A nanobody against an eL8-family protein, variant by variant

The target is a protein containing the ribosomal protein eL8/eL30/eS12/Gadd45 domain, and the binder is a nanobody of 126 residues.

Target sequence: MDLTRQLKIAMGSGSMLFGQKQTVNACAKGDARLIILAANCPQTWIDDVHARHPDVAMHRVMLVNRELGIACAKPFSISTICILDAGSSELLTLRNNIE

Starting nanobody: QVQLVESGGGLVQPGGSLRLSCVASGFTFENSRRGAMGWFRQAPGKEREGLSRIVLRGKAYTSYSDSVKGRFTISRDNAKNTVYLQMNSLKPEDTAVYYCARKFIDSETNTASYYWGQGTQVTVSS

A model of the two together, with the target as the first chain:
Amino acid sequence: MDLTRQLKIAMGSGSMLFGQKQTVNACAKGDARLIILAANCPQTWIDDVHARHPDVAMHRVMLVNRELGIACAKPFSISTICILDAGSSELLTLRNNIE
Amino acid sequence: QVQLVESGGGLVQPGGSLRLSCVASGFTFENSRRGAMGWFRQAPGKEREGLSRIVLRGKAYTSYSDSVKGRFTISRDNAKNTVYLQMNSLKPEDTAVYYCARKFIDSETNTASYYWGQGTQVTVSS
């Protein structure tokens, strides 16, 4: 899958949140469909979210936070992306890869 | 087949309380290693919003949206395969259809999945 293209499709046709705080808030409400993690997202944060929200799929990619920000066409680094609605994208086919 | 059946809705005055129940069948909470139950609501003309969730197996981690934190309490009784939502200090803006949902990681697809109940109406009005 072309991750950059799928992220742009979801931004245009769906709904997503950027950042760890907004992601945790969406998990707390049960709105989170998928969490996409930068390669360098802190493992301690990932472990805490997994323990508290084991029902939310997580997918770590090979892009570091700066590269993930560029893929989303944002002027800031992105360590986490929370998918609320994938729209026309194929993002929800990403498999959970956090154990 | 998984079924979720909500009950306990109705008409209540502002400031009042209601307790919603959601009875699950077709799976057991104790066997839901990667699962949670949640409460959602949808008011007319608005999008469905998540309110609260509780982890089903092990430590019962709970979480709440800011709009209901402090007023609503989620709990579970695994022996009865039931989750509850205690709603206190109700306001007219809490008027909505309330849905119970099961969230889990599907072991075959390794992706997040949902099952939804049919909903129960809550009306807060003088």

The site spans three stretches of the target: Cys27 to Arg33, His50 to Ala57, and the region from Leu92 to Ile98. Numbering runs sequentially along each chain and follows no antibody scheme. Every structure and outcome here is computed, and nothing has been measured.

We begin in CDR3, where the binder's Thr111 rests against target Arg95. Would the T111R variant be predicted to bind better or worse than the start?

Prediction: Better. Arg111 keeps that contact and also hydrogen bonds to the backbone of target Thr93, which may outweigh having two positive charges close together. This becomes the working design.

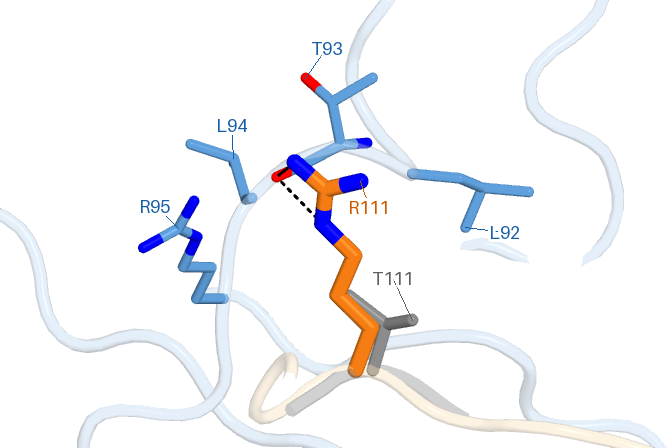
T111R beside target Thr93 and Arg95, with the old side chain gray, the new one orange and target residues blue. Here and below, any dashes link polar atoms that lie close in one sampled model; the text counts only contacts that most of the models share.

The binder's Arg33 and Phe104 only graze target Pro54 and Asp55, respectively. How does R33S+F104V fare against the working design?

Prediction: It fares worse. No reliable pose emerges, and we cannot tell which substitution is responsible.

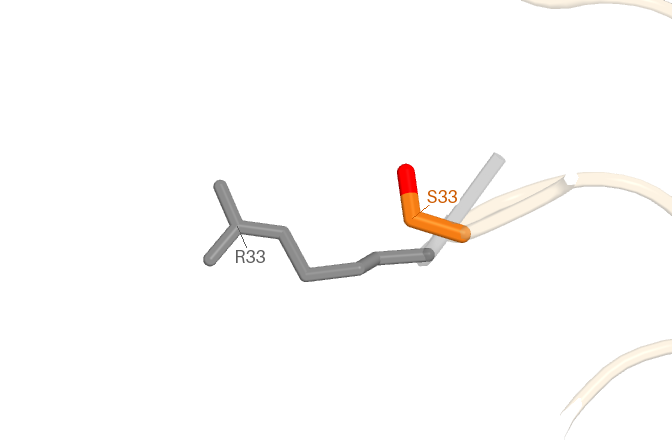
The binder's R33S substitution.

The binder's Ile105 lies against target Asp55, Ala57 and Asn96. Does I105Y weaken predicted binding?

Prediction: Yes, greatly. The modelled complex is uncertain, but an aromatic ring may be too bulky here.

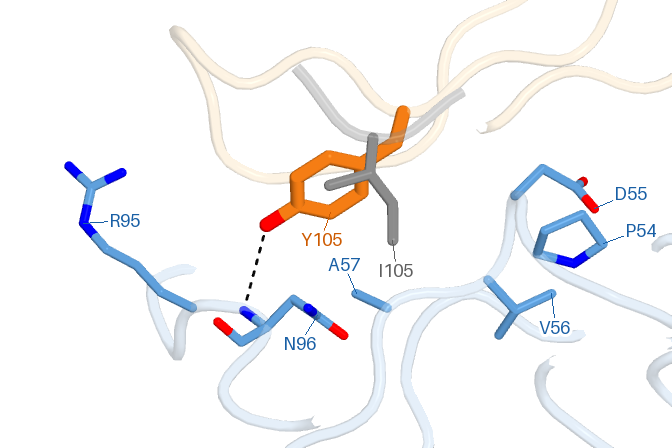
I105Y with target Asp55, Ala57 and Asn96.

Return to the binder's Phe104, at the edge of target Asp55. Is modelled binding lower or higher after F104R?

Prediction: Much lower, with no dependable pose. So slight a contact does not explain the loss; perhaps the ring supports the shape of CDR3.

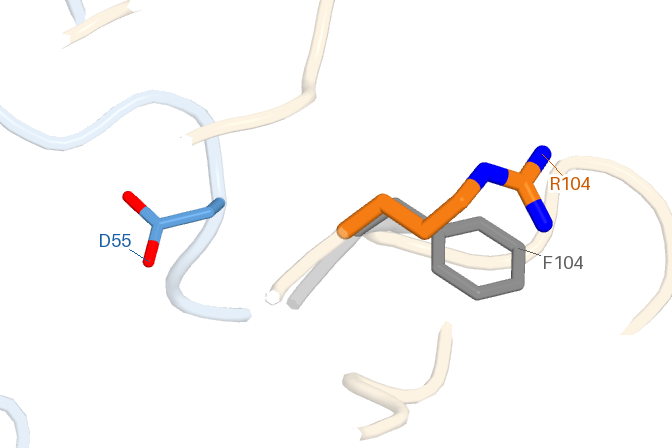
F104R near target Asp55.

In CDR2, the binder's Arg53 touches target Ala28, hydrogen bonds to His53 and the backbone of Arg52, and forms a salt bridge with Asp55. Is R53A expected to enhance or reduce affinity?

Prediction: Expected to reduce it sharply. The variant cannot be placed with confidence, plausibly because alanine offers neither the reach nor the charge for those bonds.

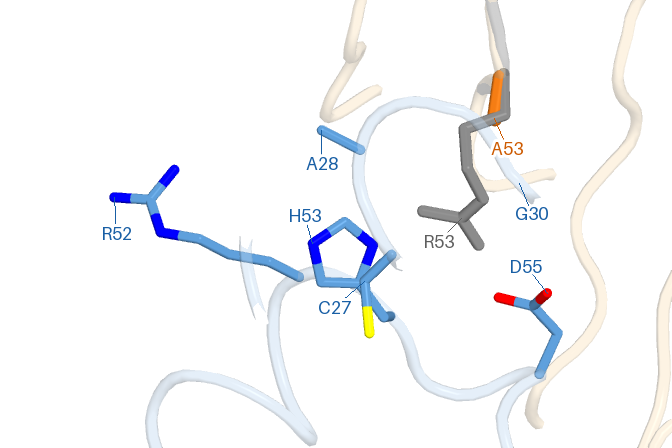
R53A, laid onto the working design's pose, with target Ala28, Arg52, His53 and Asp55.

Like Arg53, the binder's Ala36 contacts target Asp55. Would A36G+R53K be predicted to bind better or worse than the working design?

Prediction: Far worse, and the pose is uncertain. Lysine keeps the charge with less reach, while glycine removes a methyl group and may loosen CDR1, but their effects cannot be separated here.

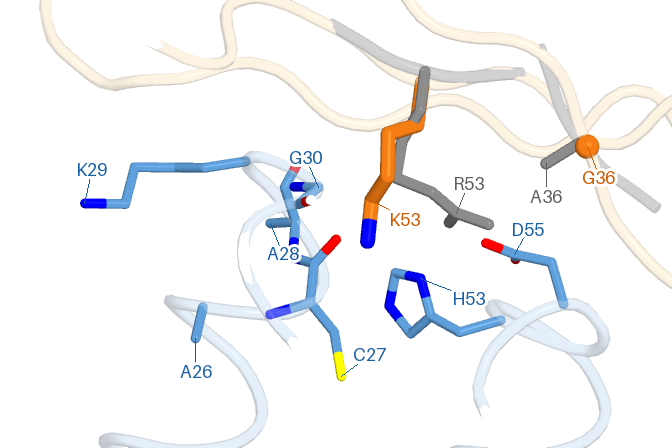
A36G+R53K, laid onto the working design's pose, with target Ala28, His53 and Asp55.

Suppose the binder's Phe104, which just brushes target Asp55, becomes another hydrophobic residue. How does F104L fare?

Prediction: It fares far worse. There is no trustworthy pose to inspect, but hydrophobicity alone seems insufficient, so the ring's size or shape may matter.

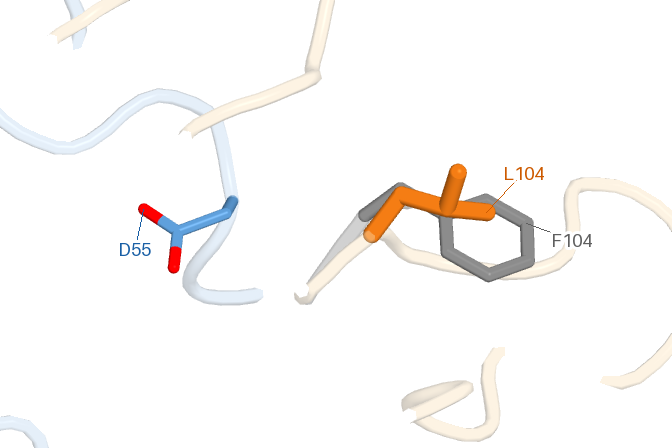
F104L near target Asp55.

The binder's Lys103 hydrogen bonds to the backbone of target Gly30 and Ala32 and pairs with Asp55, which binder Ile105 also touches. Does K103Y+I105V weaken predicted binding?

Prediction: Yes, it does. The new contacts are unresolved; the lost charge, the added ring or the shorter side chain at 105 could each contribute.

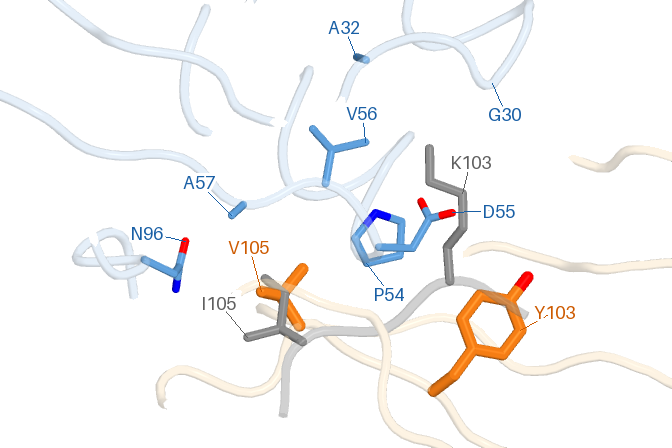
K103Y+I105V with target Gly30, Ala32, Asp55 and Ala57.

The binder's Val55 sits against target Pro54, and its Ile105 against Asp55, Ala57 and Asn96. Is modelled binding lower or higher after V55L+I105F?

Prediction: Much lower, without a reliable pose. Crowding by a ring at 105 would agree with I105Y, although V55L may share the blame.

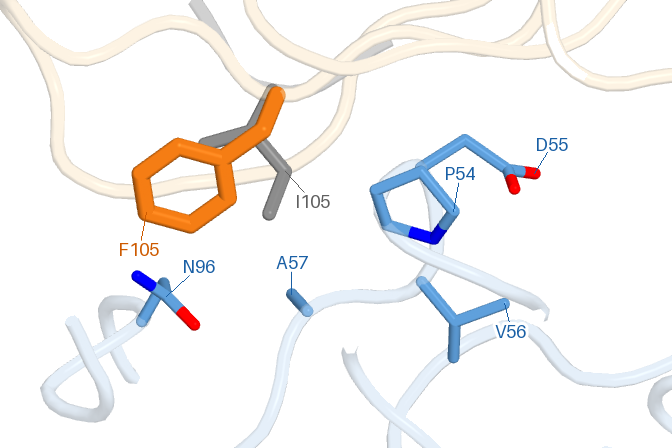
I105F, laid onto the working design's pose, with target Pro54 to Ala57 and Asn96.

In CDR3, the binder's Tyr114 leans on target Arg33 and hydrogen bonds to it. Is Y114E expected to enhance or reduce affinity?

Prediction: Expected to enhance it greatly. Glu114 forms a salt bridge with target Arg33, and this charge pairing probably explains the gain, even though binder Lys103 loses its links to target Ala32 and Asp55. The working design now carries T111R+Y114E.

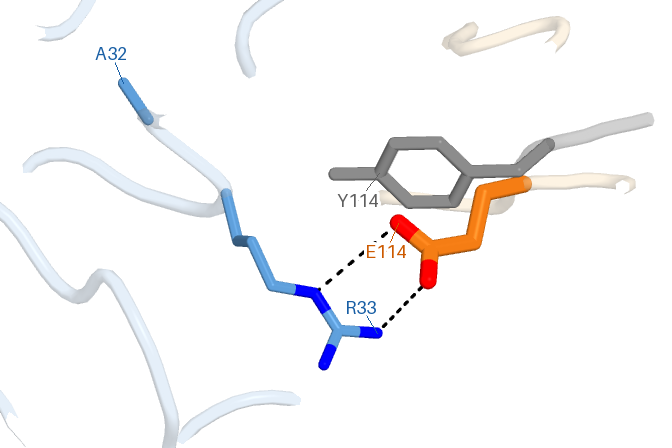
Y114E with target Ala32 and Arg33.

The binder's Arg111 bonds to the backbone of target Thr93 while sitting near the positive Arg95. Would R111E be predicted to bind better or worse?

Prediction: Far worse. Glu111 does form a salt bridge with target Arg95, but the Thr93 contacts disappear, as does the bridge from binder Glu114 to target Arg33. The new pair apparently cannot repay those losses.

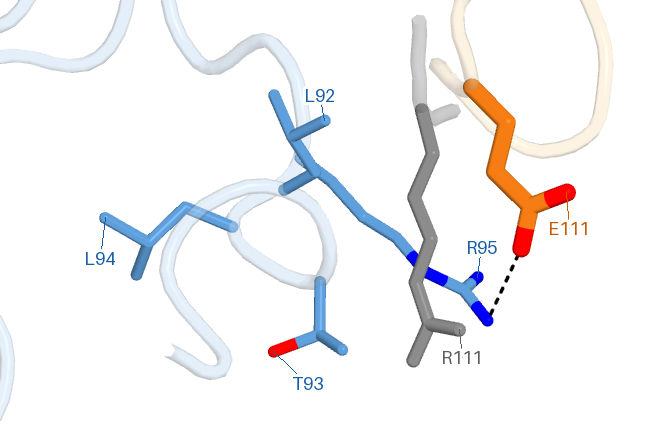
R111E with target Leu92 to Arg95.

Consider again binder Val55 on target Pro54, and binder Ile105, now touching target Asp55 to Ala57 and Asn96. How does V55R+I105Y fare?

Prediction: It fares far worse, and its placement is uncertain. Tyrosine at 105 is costly by itself in the earlier variant, so we learn little about V55R.

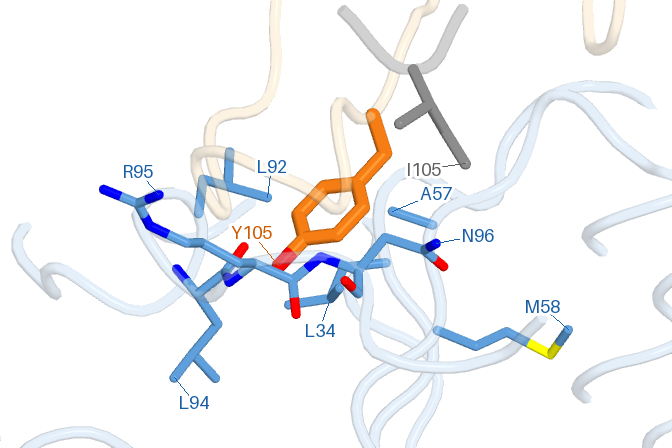
I105Y, laid onto the working design's pose, with target Ala57, Leu94 and Asn96.

Now exchange the binder's Ile105, on that same patch, for its isomer. Does I105L weaken predicted binding?

Prediction: Yes, it does. Leu105 touches the same residues, but binder Arg34 loses its hold on target Pro54. Different branching may shift how the neighbouring loops settle.

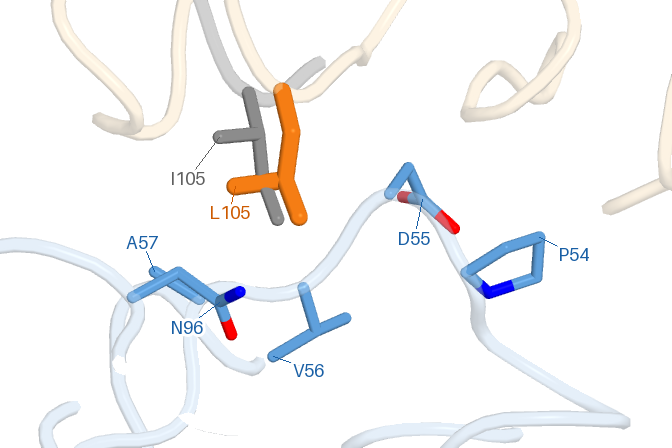
I105L with target Pro54 to Ala57 and Asn96.

In CDR1, the binder's Glu30 makes no consistent target contact, and its Gly35 only skims target Asp55. Is modelled binding lower or higher after E30S+G35S?

Prediction: Higher. Neither serine adds a contact, so the interface does not explain the gain, and neither can take the credit alone. Both join the working design.

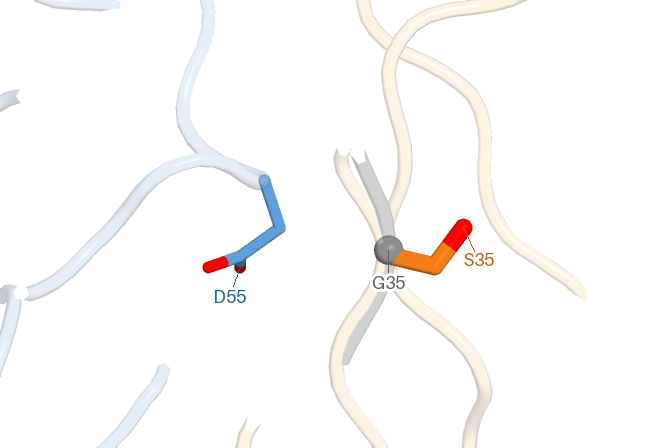
G35S near target Asp55.

The binder's Phe104 still grazes target Asp55, while its Arg111 meets target Thr93 and Arg95. Is F104N+R111Q expected to enhance or reduce affinity?

Prediction: Expected to reduce it sharply. Asn104 remains marginal to the interface, and Gln111 hydrogen bonds to target Arg95 but gives up Thr93. Losing either the ring or that backbone bond could matter, as earlier variants suggest.

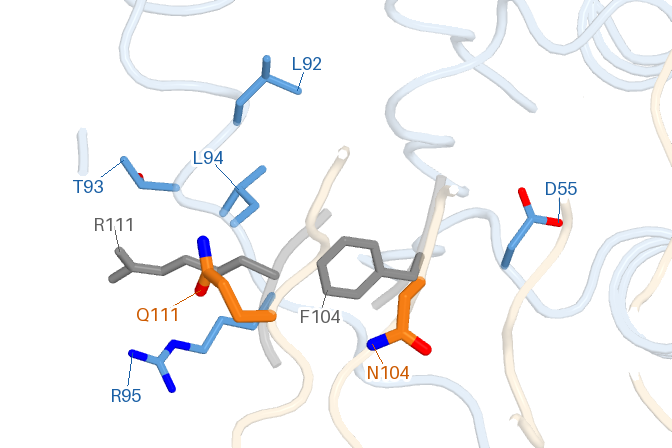
F104N+R111Q with target Asp55, Thr93 and Arg95.

The binder's Ala36 touches target Asp55, and its Asn110 uses both backbone and side chain to bond to the backbone of target Asn96. Would A36S+N110S be predicted to bind better or worse?

Prediction: Neither; about the same. Ser36 adds a hydrogen bond to target Asp55, while Ser110 touches target Arg95 and keeps only the backbone-to-backbone bond with Asn96. Gains and losses may cancel, and the pair is not carried forward.

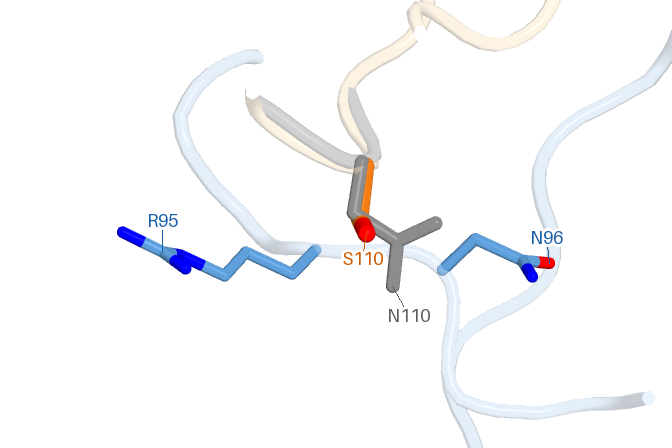
N110S with target Arg95 and Asn96.

The binder's Arg34 bonds to target His50 and the backbone of Pro54, and its Arg53 to target His53, Asp55 and the backbone of Arg52. How does R34S+R53K fare?

Prediction: It fares about equally, and the working design stays unchanged. Ser34 scarcely reaches the target, but Lys53 keeps the bonds to target His53 and Asp55 and finds the backbone of Cys27. Lysine thus seems acceptable here, which casts suspicion on glycine in A36G+R53K, though the two backgrounds differ.

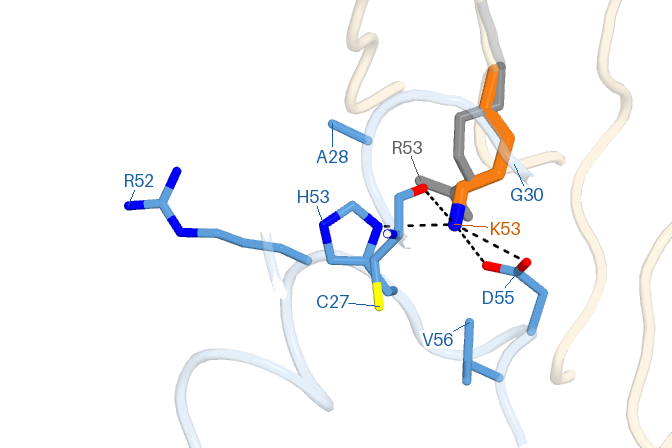
R53K with target Cys27, His53 and Asp55.

The best design overall carries E30S+G35S+T111R+Y114E. It is predicted to bind far better than the start, with a confidently modelled interface.

Final nanobody: QVQLVESGGGLVQPGGSLRLSCVASGFTFSNSRRSAMGWFRQAPGKEREGLSRIVLRGKAYTSYSDSVKGRFTISRDNAKNTVYLQMNSLKPEDTAVYYCARKFIDSETNRASEYWGQGTQVTVSS

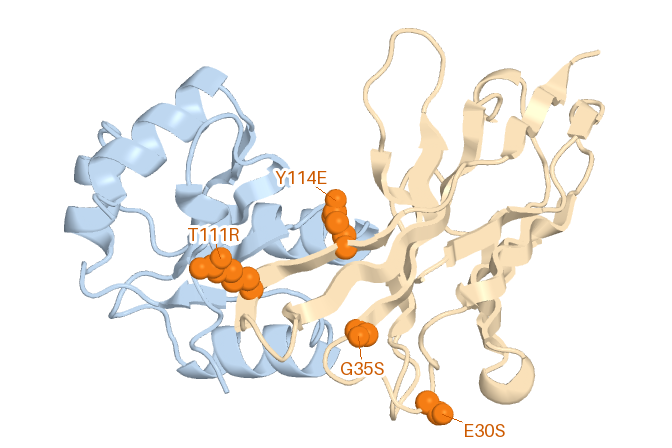
The final complex, with the target pale blue, the binder pale orange and side chains that differ from the start as orange spheres.

What, then, does this target want from a binder? In CDR3, the predictions favor glutamate at 114 facing target Arg33, arginine at 111 reaching the backbone of target Thr93, and isoleucine at 105 against target Asp55 to Ala57 and Asn96. They also favor phenylalanine at 104, despite its minimal contact. In CDR2 they favor a long, positive side chain at 53 for target His53 and Asp55, and in CDR1 the serines at 30 and 35, assessed only together.

The same predictions argue against aromatic rings or leucine at binder position 105, replacing Phe104, shortening Arg53 to alanine, and placing glutamate at 111, however inviting the nearby target Arg95 looks.